# Designing a minibinder for the LeuA allosteric domain

A binder facing a surface of mixed charged and nonpolar residues must bury greasy side chains without stranding polar groups away from water. Here the target is the allosteric (dimerisation) domain of bacterial 2-isopropylmalate synthase, LeuA. Every structure and outcome below is a computed estimate, and nothing has been measured.

Target: MINLDIKNATEALNILRSKKDYIPPFEIIGQYRLIDTGDCPEATVILRAHGREMHEADTGVGPVDALAKVLKKSLKSIFPMINRVKLIDFKSRIFDSTTGTAAKVEVAIIFSNGKDVWRVTAFSENINRASFLALIDGFEYAILRSKSERPEGKKPAD

Starting binder: QSLEEKAEPYGRLLGMEQSDDSAAVVFRDENGTLRFMRADIDPDSPEDRERFFRAFERILFGQ

This is the structural model for those sequences.
Amino acid sequence: MINLDIKNATEALNILRSKKDYIPPFEIIGQYRLIDTGDCPEATVILRAHGREMHEADTGVGPVDALAKVLKKSLKSIFPMINRVKLIDFKSRIFDSTTGTAAKVEVAIIFSNGKDVWRVTAFSENINRASFLALIDGFEYAILRSKSERPEGKKPAD
Amino acid sequence: QSLEEKAEPYGRLLGMEQSDDSAAVVFRDENGTLRFMRADIDPDSPEDRERFFRAFERILFGQ
Repeated sequence: MINLDIKNATEALNILRSKKDYIPPFEIIGQYRLIDTGDCPEATVILRAHGREMHEADTGVGPVDALAKVLKKSLKSIFPMINRVKLIDFKSRIFDSTTGTAAKVEVAIIFSNGKDVWRVTAFSENINRASFLALIDGFEYAILRSKSERPEGKKPAD
Repeated sequence: QSLEEKAEPYGRLLGMEQSDDSAAVVFRDENGTLRFMRADIDPDSPEDRERFFRAFERILFGQ
């Protein structure tokens, strides 16, 4: 079976990342921070893109929403198409390890930019970390799908 | 000839992966849009490689 344009953006990203000359459009610096005390969770991230460092915080109705909003807030001034990117579905399930004590969580997120729909997946022992990894893939794929990723005035080889 | 070697002359291949029972490519089409193609094939089978390359070639040349 040949699957053209299947909605598996994480698979495409992993192929690109396996190339030694791949340069991601943005990189997370350090760890995300999440304060989730039962009310409006707050997320903080630091990322670098196109020679700029963004240090942002935002709140959401839940931890995944806060993580999505802070990533979007950090990226939108550098990559304007991010403004159109929305999460349209979120699913998680627990993998049970019959031989180990740690369960893994799989997160799947469906994104849209109004024209395209794509799916990302990630795994972790922590649902918030799995969600964050999937969100990174979702926004990374959104940026890469367009023809040009560089802001005006950047040089590729300096 | 490998799938990567057959695809290289077209210049729009961004990445390729092969496993025991599949092959996948990431590329930009003629409009510059990022595309992804995966097939359940035996990459060591000449017939399967040709089928995969023909599908890839149709996308590159708009057939």

The 63-residue starting binder has no reliably modelled position on the target. Each trial mutates the best binder so far, called the parent.

Trial 1. Do Asp40→Ile and Ala55→Leu affect predicted binding? They don't appear to. Extra nonpolar bulk in the third strand and second helix leaves the binder's placement uncertain, and the parent stays.

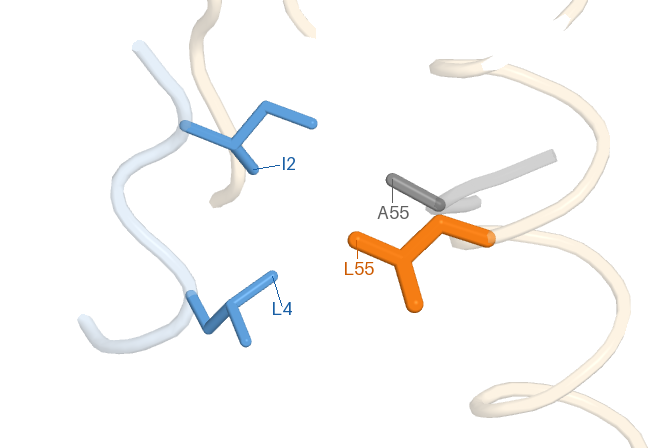
Ala55→Leu near target Ile2 and Leu4, with the old side chain gray, the new one orange and target residues blue. Here and below, any dashes link polar atoms that lie close in one sampled model; the discussion ignores those that don't recur across predictions.

Trial 2. Is predicted binding increased, decreased or unchanged by Met37→Ala and Arg38→Lys? Essentially unchanged. Shortening one third-strand side chain and swapping its neighbour's positive group yields no dependable docking. Neither is kept.

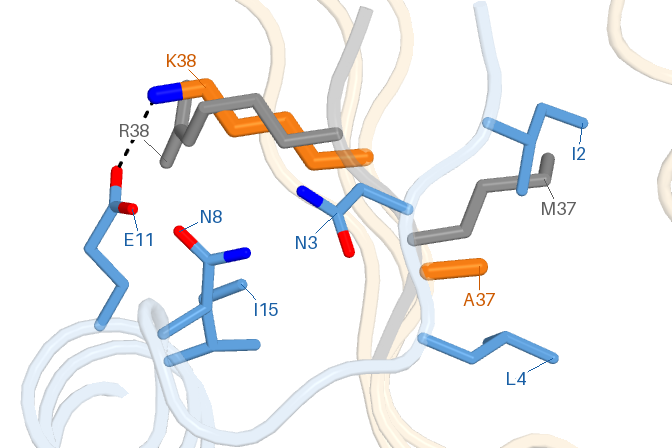
Met37→Ala and Arg38→Lys near target Leu4, Asn8 and Glu11.

Trial 3. Is the Leu34→Asn, Arg35→Lys variant a stronger or weaker predicted binder than the parent? Weaker, so it is dropped. The third strand loses a hydrophobic side chain, but with neither design securely placed, contacts cannot explain the result.

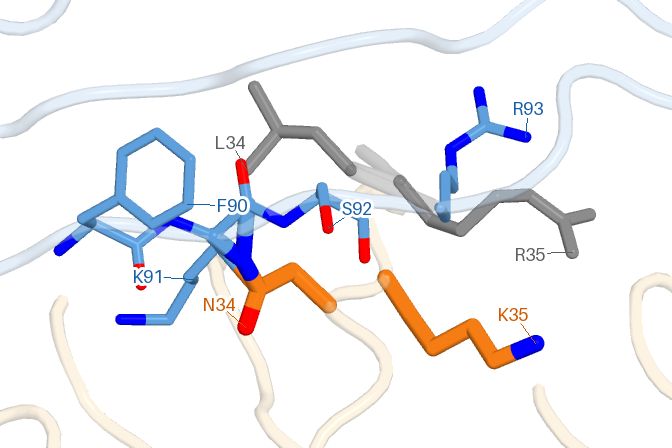
Leu34→Asn and Arg35→Lys near target Phe90, Lys91, Ser92 and Arg93, with the parent overlaid on the new pose.

Trial 4. Do Ala39→Pro and Arg51→Lys help, hurt or make no difference? They hurt in the model and are discarded. Proline lacks a backbone NH and may disturb the third strand, though there is no trustworthy interface to inspect.

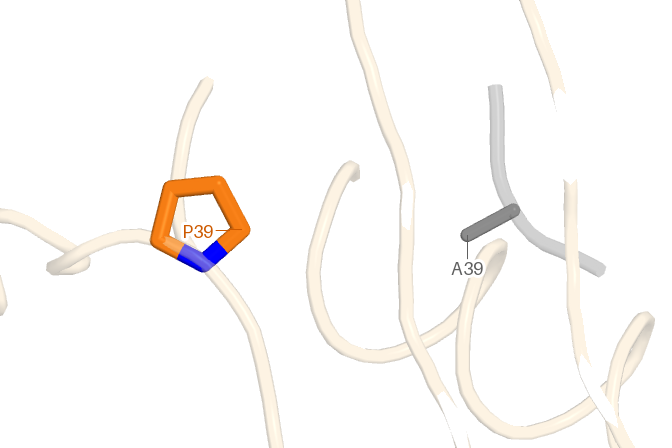
Ala39→Pro, with the parent overlaid on the new pose and no target residue nearby.

Trial 5. Do Leu14→Phe and Glu17→Leu leave predicted affinity intact? No, it drops. The first strand becomes greasier without finding a settled site, so the cause is unclear. The parent remains.

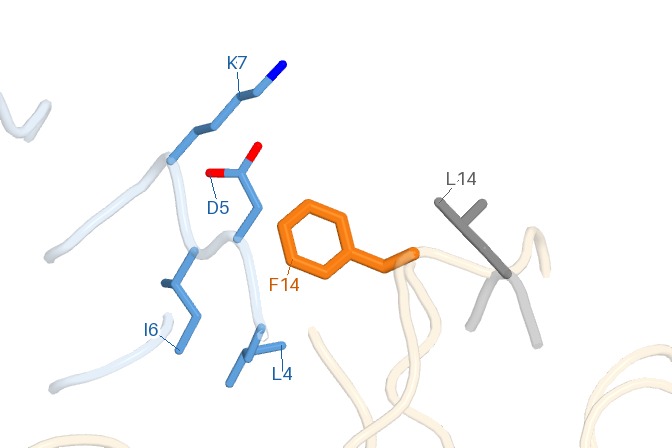
Leu14→Phe near target Leu4, Asp5, Ile6 and Lys7, with the parent overlaid on the new pose.

Trial 6. Do Glu17→Arg and Ser45→Asp affect predicted binding? They seem to: it improves, and both carry forward. The binder now docks, its Arg17 lying against target Ile15 and hydrogen-bonding to the target's Asn14 backbone. Arginine's long stem and donor-rich tip suit both jobs. Binder Asp45, in a loop, makes no lasting contact, though its contribution cannot be excluded.

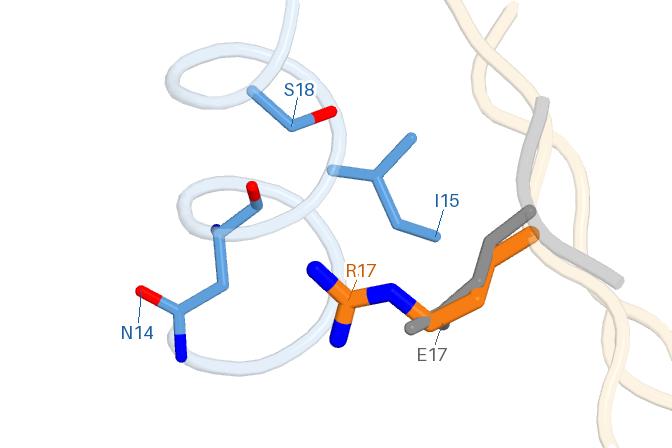
Glu17→Arg beside target Asn14, Ile15 and Ser18.

Trial 7. How would you classify predicted binding after Arg28→Lys and Phe36→Ala? Decreased, so the parent stays. Binder Arg28, in the second strand, only grazed target Leu144, while binder Phe36 covered target Glu11 and Ala12 and paired backbones with target Asp5. Docking becomes uncertain, plausibly through loss of the ring.

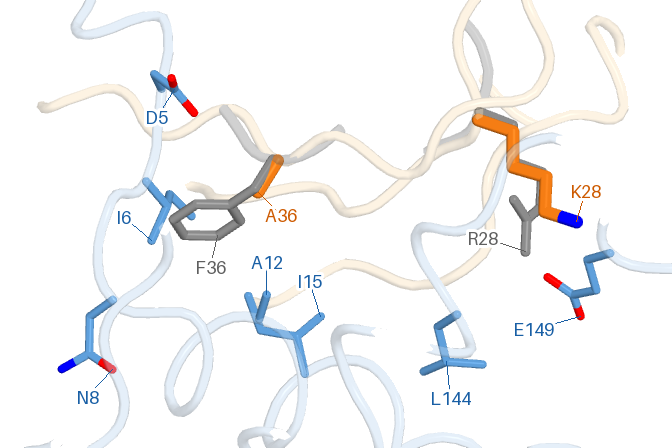
Arg28→Lys and Phe36→Ala near target Asp5, Ala12 and Leu144.

Trial 8. With Ala23→Val and Arg35→Gln, is the binder predicted to be stronger or weaker? Much stronger, and it becomes the parent. Binder Val23 makes no steady contact. Position 35 gives up a salt bridge with target Asp5 and instead brushes target Arg145, perhaps an easier neighbour for a neutral side chain. The binder shifts: its Leu34 meets target Arg145, its Phe36 meets target Asp5, and its Arg17 switches its hydrogen bond to target Ser18.

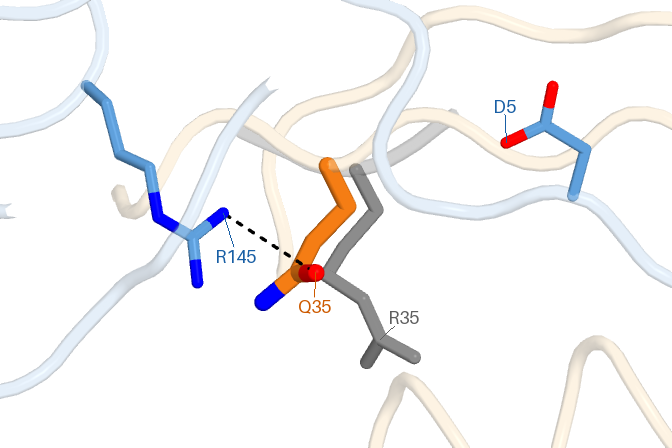
Arg35→Gln with target Asp5 and Arg145.

Trial 9. How do Ser2→Thr, Arg12→Gly and Glu30→Val rate? They help, by prediction, and all are kept. None of these loop positions touches the target steadily before or after, so the effect may be indirect. Binder Phe52 reaches target Ile2, binder Arg17 returns to target Asn14, and binder Met37 leaves target Leu4 and Ile6.

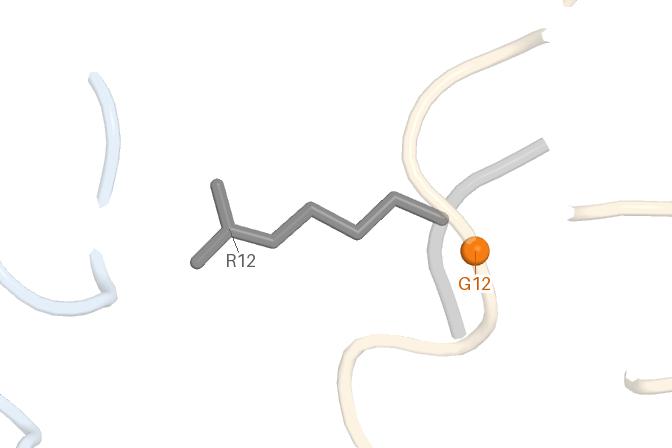
Arg12→Gly, with no target residue close enough to draw.

Trial 10. Does predicted affinity survive Leu14→Asn, Phe36→Leu and Arg51→Phe? No, it falls sharply, and the trio is rejected. Binder Phe36 had spanned target Asp5, Ile6, Asn8, Glu11 and Ala12, binder Leu14 had skimmed target Leu16 and Pro151, and binder Arg51 had rested on target Met1 and Ile2. Reliable docking disappears. Leucine may be too small for the ring's place, but the blame cannot be divided.

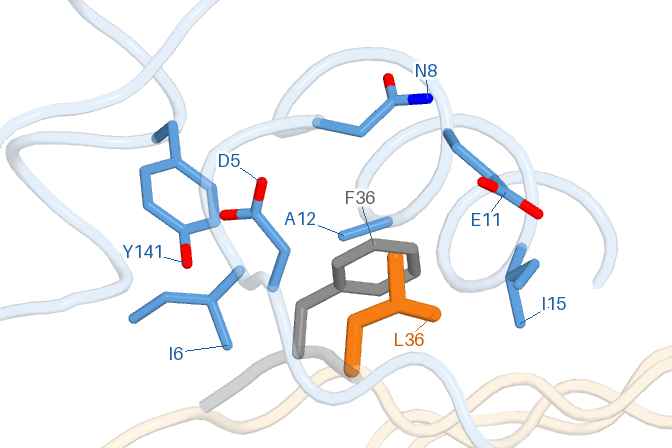
Phe36→Leu among target Asp5, Ile6, Asn8, Glu11 and Ala12.

Trial 11. Do Glu4→Arg, Asn31→Asp and Asp40→Glu alter predicted binding? They seem to: it weakens greatly, and none is retained. Binder position 4 stays clear of the target, 31 still grazes target Lys147, and 40 trades a light touch on target Asn3 for one on Met1. Binder Leu34 loses its backbone pairing with target Arg145, but the contacts hardly explain so large a decline.

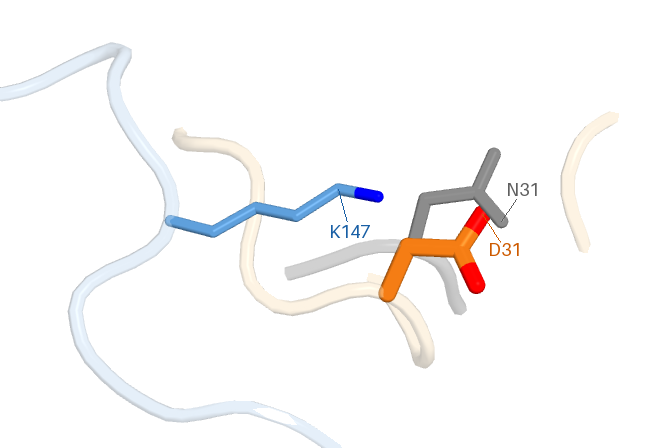
Asn31→Asp beside target Lys147.

Trial 12. Does predicted binding rise, fall or hold with Arg17→Lys and Leu34→Phe? It falls steeply, so the parent stands. Binder Lys17 still meets target Ile15 but loses the hydrogen bond to target Asn14. Binder Phe34 adds target Ala12 and Leu16 to leucine's partners, Tyr141, Leu144 and Arg145, yet loses backbone pairing with the last. The ring may wedge the binder aside: the pose shifts, and binder Arg28 and Phe36 shed contacts.

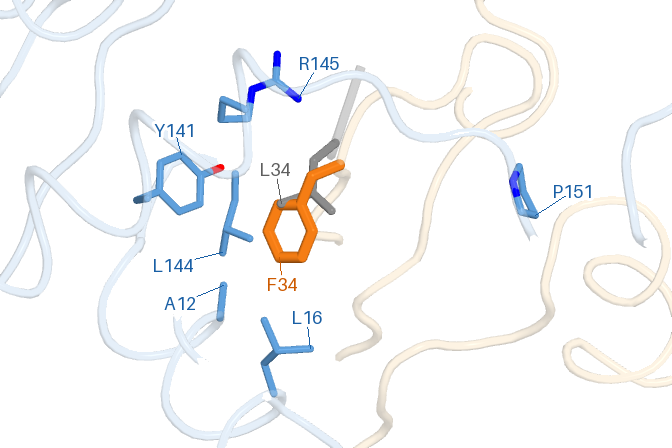
Leu34→Phe among target Ala12, Leu16, Tyr141, Leu144 and Arg145.

Trial 13. Is the Thr33→Ile, Arg51→Ala variant predicted to be stronger or weaker? Neither: it is about level with the parent, which stays. Binder Ile33 presses more fully against target Arg145, and binder Met37 regains target Leu4. Binder Ala51 keeps target Ile2 but loses Met1, so gains and losses may cancel.

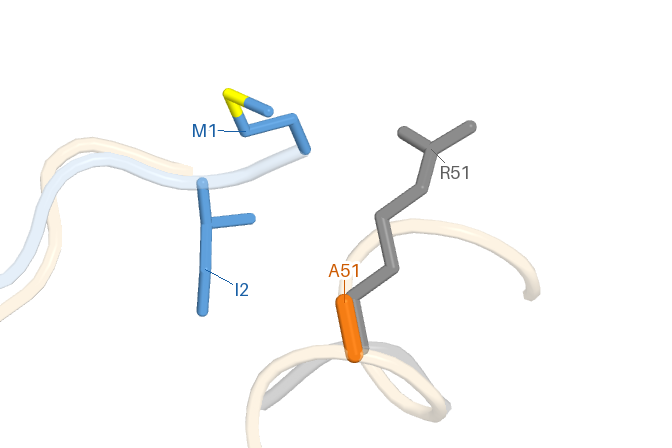
Arg51→Ala beside target Met1 and Ile2.

Trial 14. Are Pro9→Gln and Arg51→Ala helpful, harmful or neutral? Helpful in the prediction, and both carry forward. In the binder's first helix, Gln9 reaches target Pro156, which proline did not, and Glu8 gains backbone pairing and a salt bridge with target Lys154. Binder Ala51 again keeps only target Ile2, while binder Arg17 releases target Asn14 and binder Phe52 leaves target Ile2. Comparison with trial 13 points toward Gln9, though it is never tested alone.

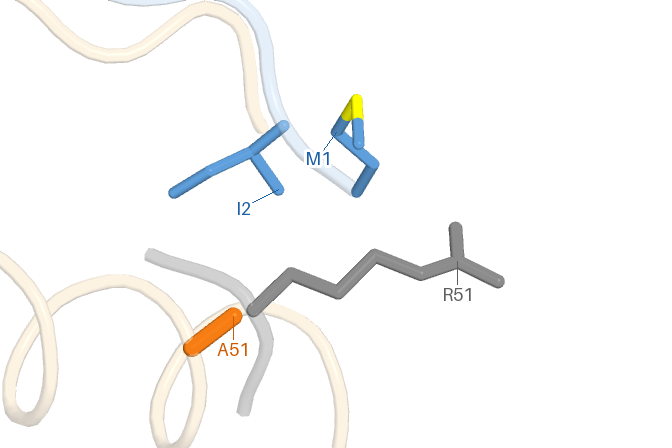
Arg51→Ala with target Met1 and Ile2.

Trial 15. Is predicted affinity preserved with Gly11→Gln and Arg28→Asp? No, it plunges, and both are dropped. Binder Gly11, in a loop, had hydrogen-bonded through its backbone to target Arg150. Binder Arg28 had lain along target Ser148 and Arg150 and bonded to the target's Leu144 and Ser146 backbones. Aspartate cannot donate those side-chain bonds, which may explain why docking becomes unreliable.

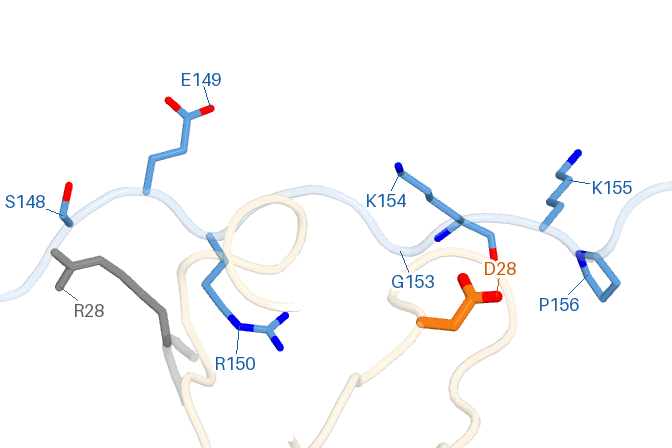
Arg28→Asp near target Ser148, Glu149 and Arg150, with the variant overlaid on the parent's pose.

Trial 16. Do Gly11→Pro, Asn31→Asp and Gln35→Asn change predicted binding? They appear to: it weakens markedly, and the parent is retained. Binder Pro11 touches target Gly153 and Lys154 but loses glycine's bond to target Arg150, and binder Glu8 lets go of target Lys154. Binder positions 31 and 35 remain marginal contacts. Proline may distort the loop, and a new salt bridge from binder Lys6 to target Asp158 evidently does not compensate.

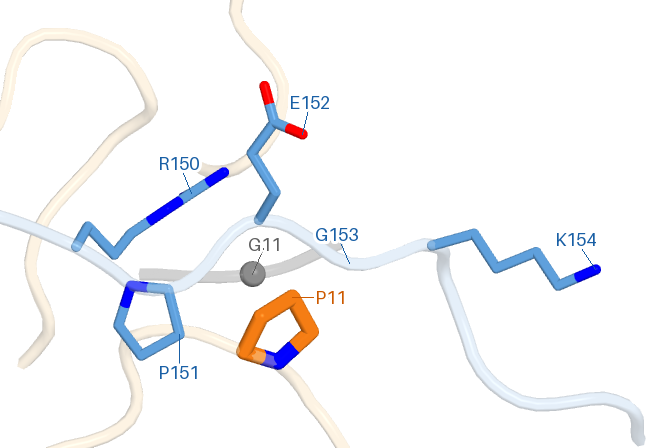
Gly11→Pro beside target Arg150, Pro151, Gly153 and Lys154.

Trial 17. Is predicted binding increased, decreased or unchanged by Arg38→Glu and Ile41→Val? Greatly decreased, so neither is kept. Binder Arg38 had paired backbones with target Asp5 and formed salt bridges with target Asp5 and Glu11. Glutamate loses these and brings like charge close to that Glu11, probably causing repulsion. The shorter binder Val41 also loses target Ile2.

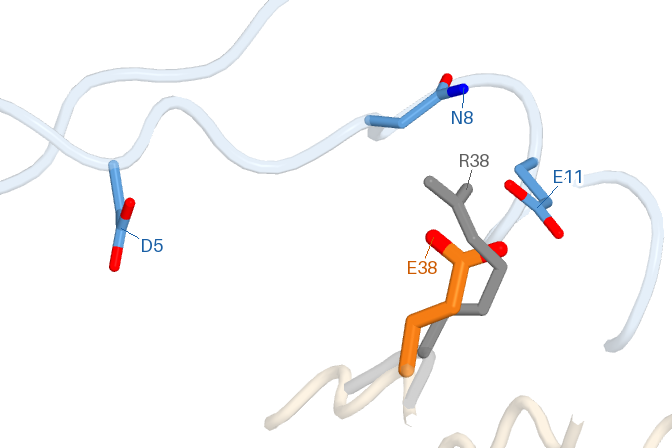
Arg38→Glu near target Asp5, Asn8 and Glu11.

The best design comes from trial 14, with a confidently modelled interface and far better predicted binding than the start.

Final binder: QTLEEKAEQYGGLLGMRQSDDSVAVVFRDVNGTLQFMRADIDPDDPEDREAFFRAFERILFGQ

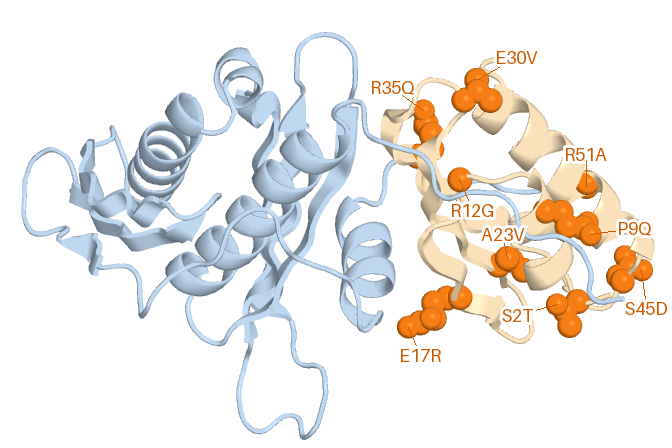
The final complex, target pale blue and binder pale orange, with side chains changed from the start as orange spheres.

What does this target want? Although no mutation is tested singly, the predictions favor a binder strand that pairs with the target's Asn3 and Asp5 backbones and presents Arg38 to the target's acidic Asp5 and Glu11. They favor nonpolar binder residues of the right size: aromatic Phe36 over target Ile6 and Ala12, Leu34 against target Tyr141 and Leu144, Leu14 and Val26 by target Leu16, and Met37 and Ile41 on target Leu4 and Ile2 respectively.

Around that core, they favor hydrogen-bonding arginines at binder positions 17 and 28 and neutral glutamine at 35. The target's tail is held by the binder's backbone at Gly11 and Gly12, along with its Glu8 and Gln9. The predictions argue against acids at binder positions 28 or 38, a smaller side chain at 36, a ring at 34, and replacing Gly11.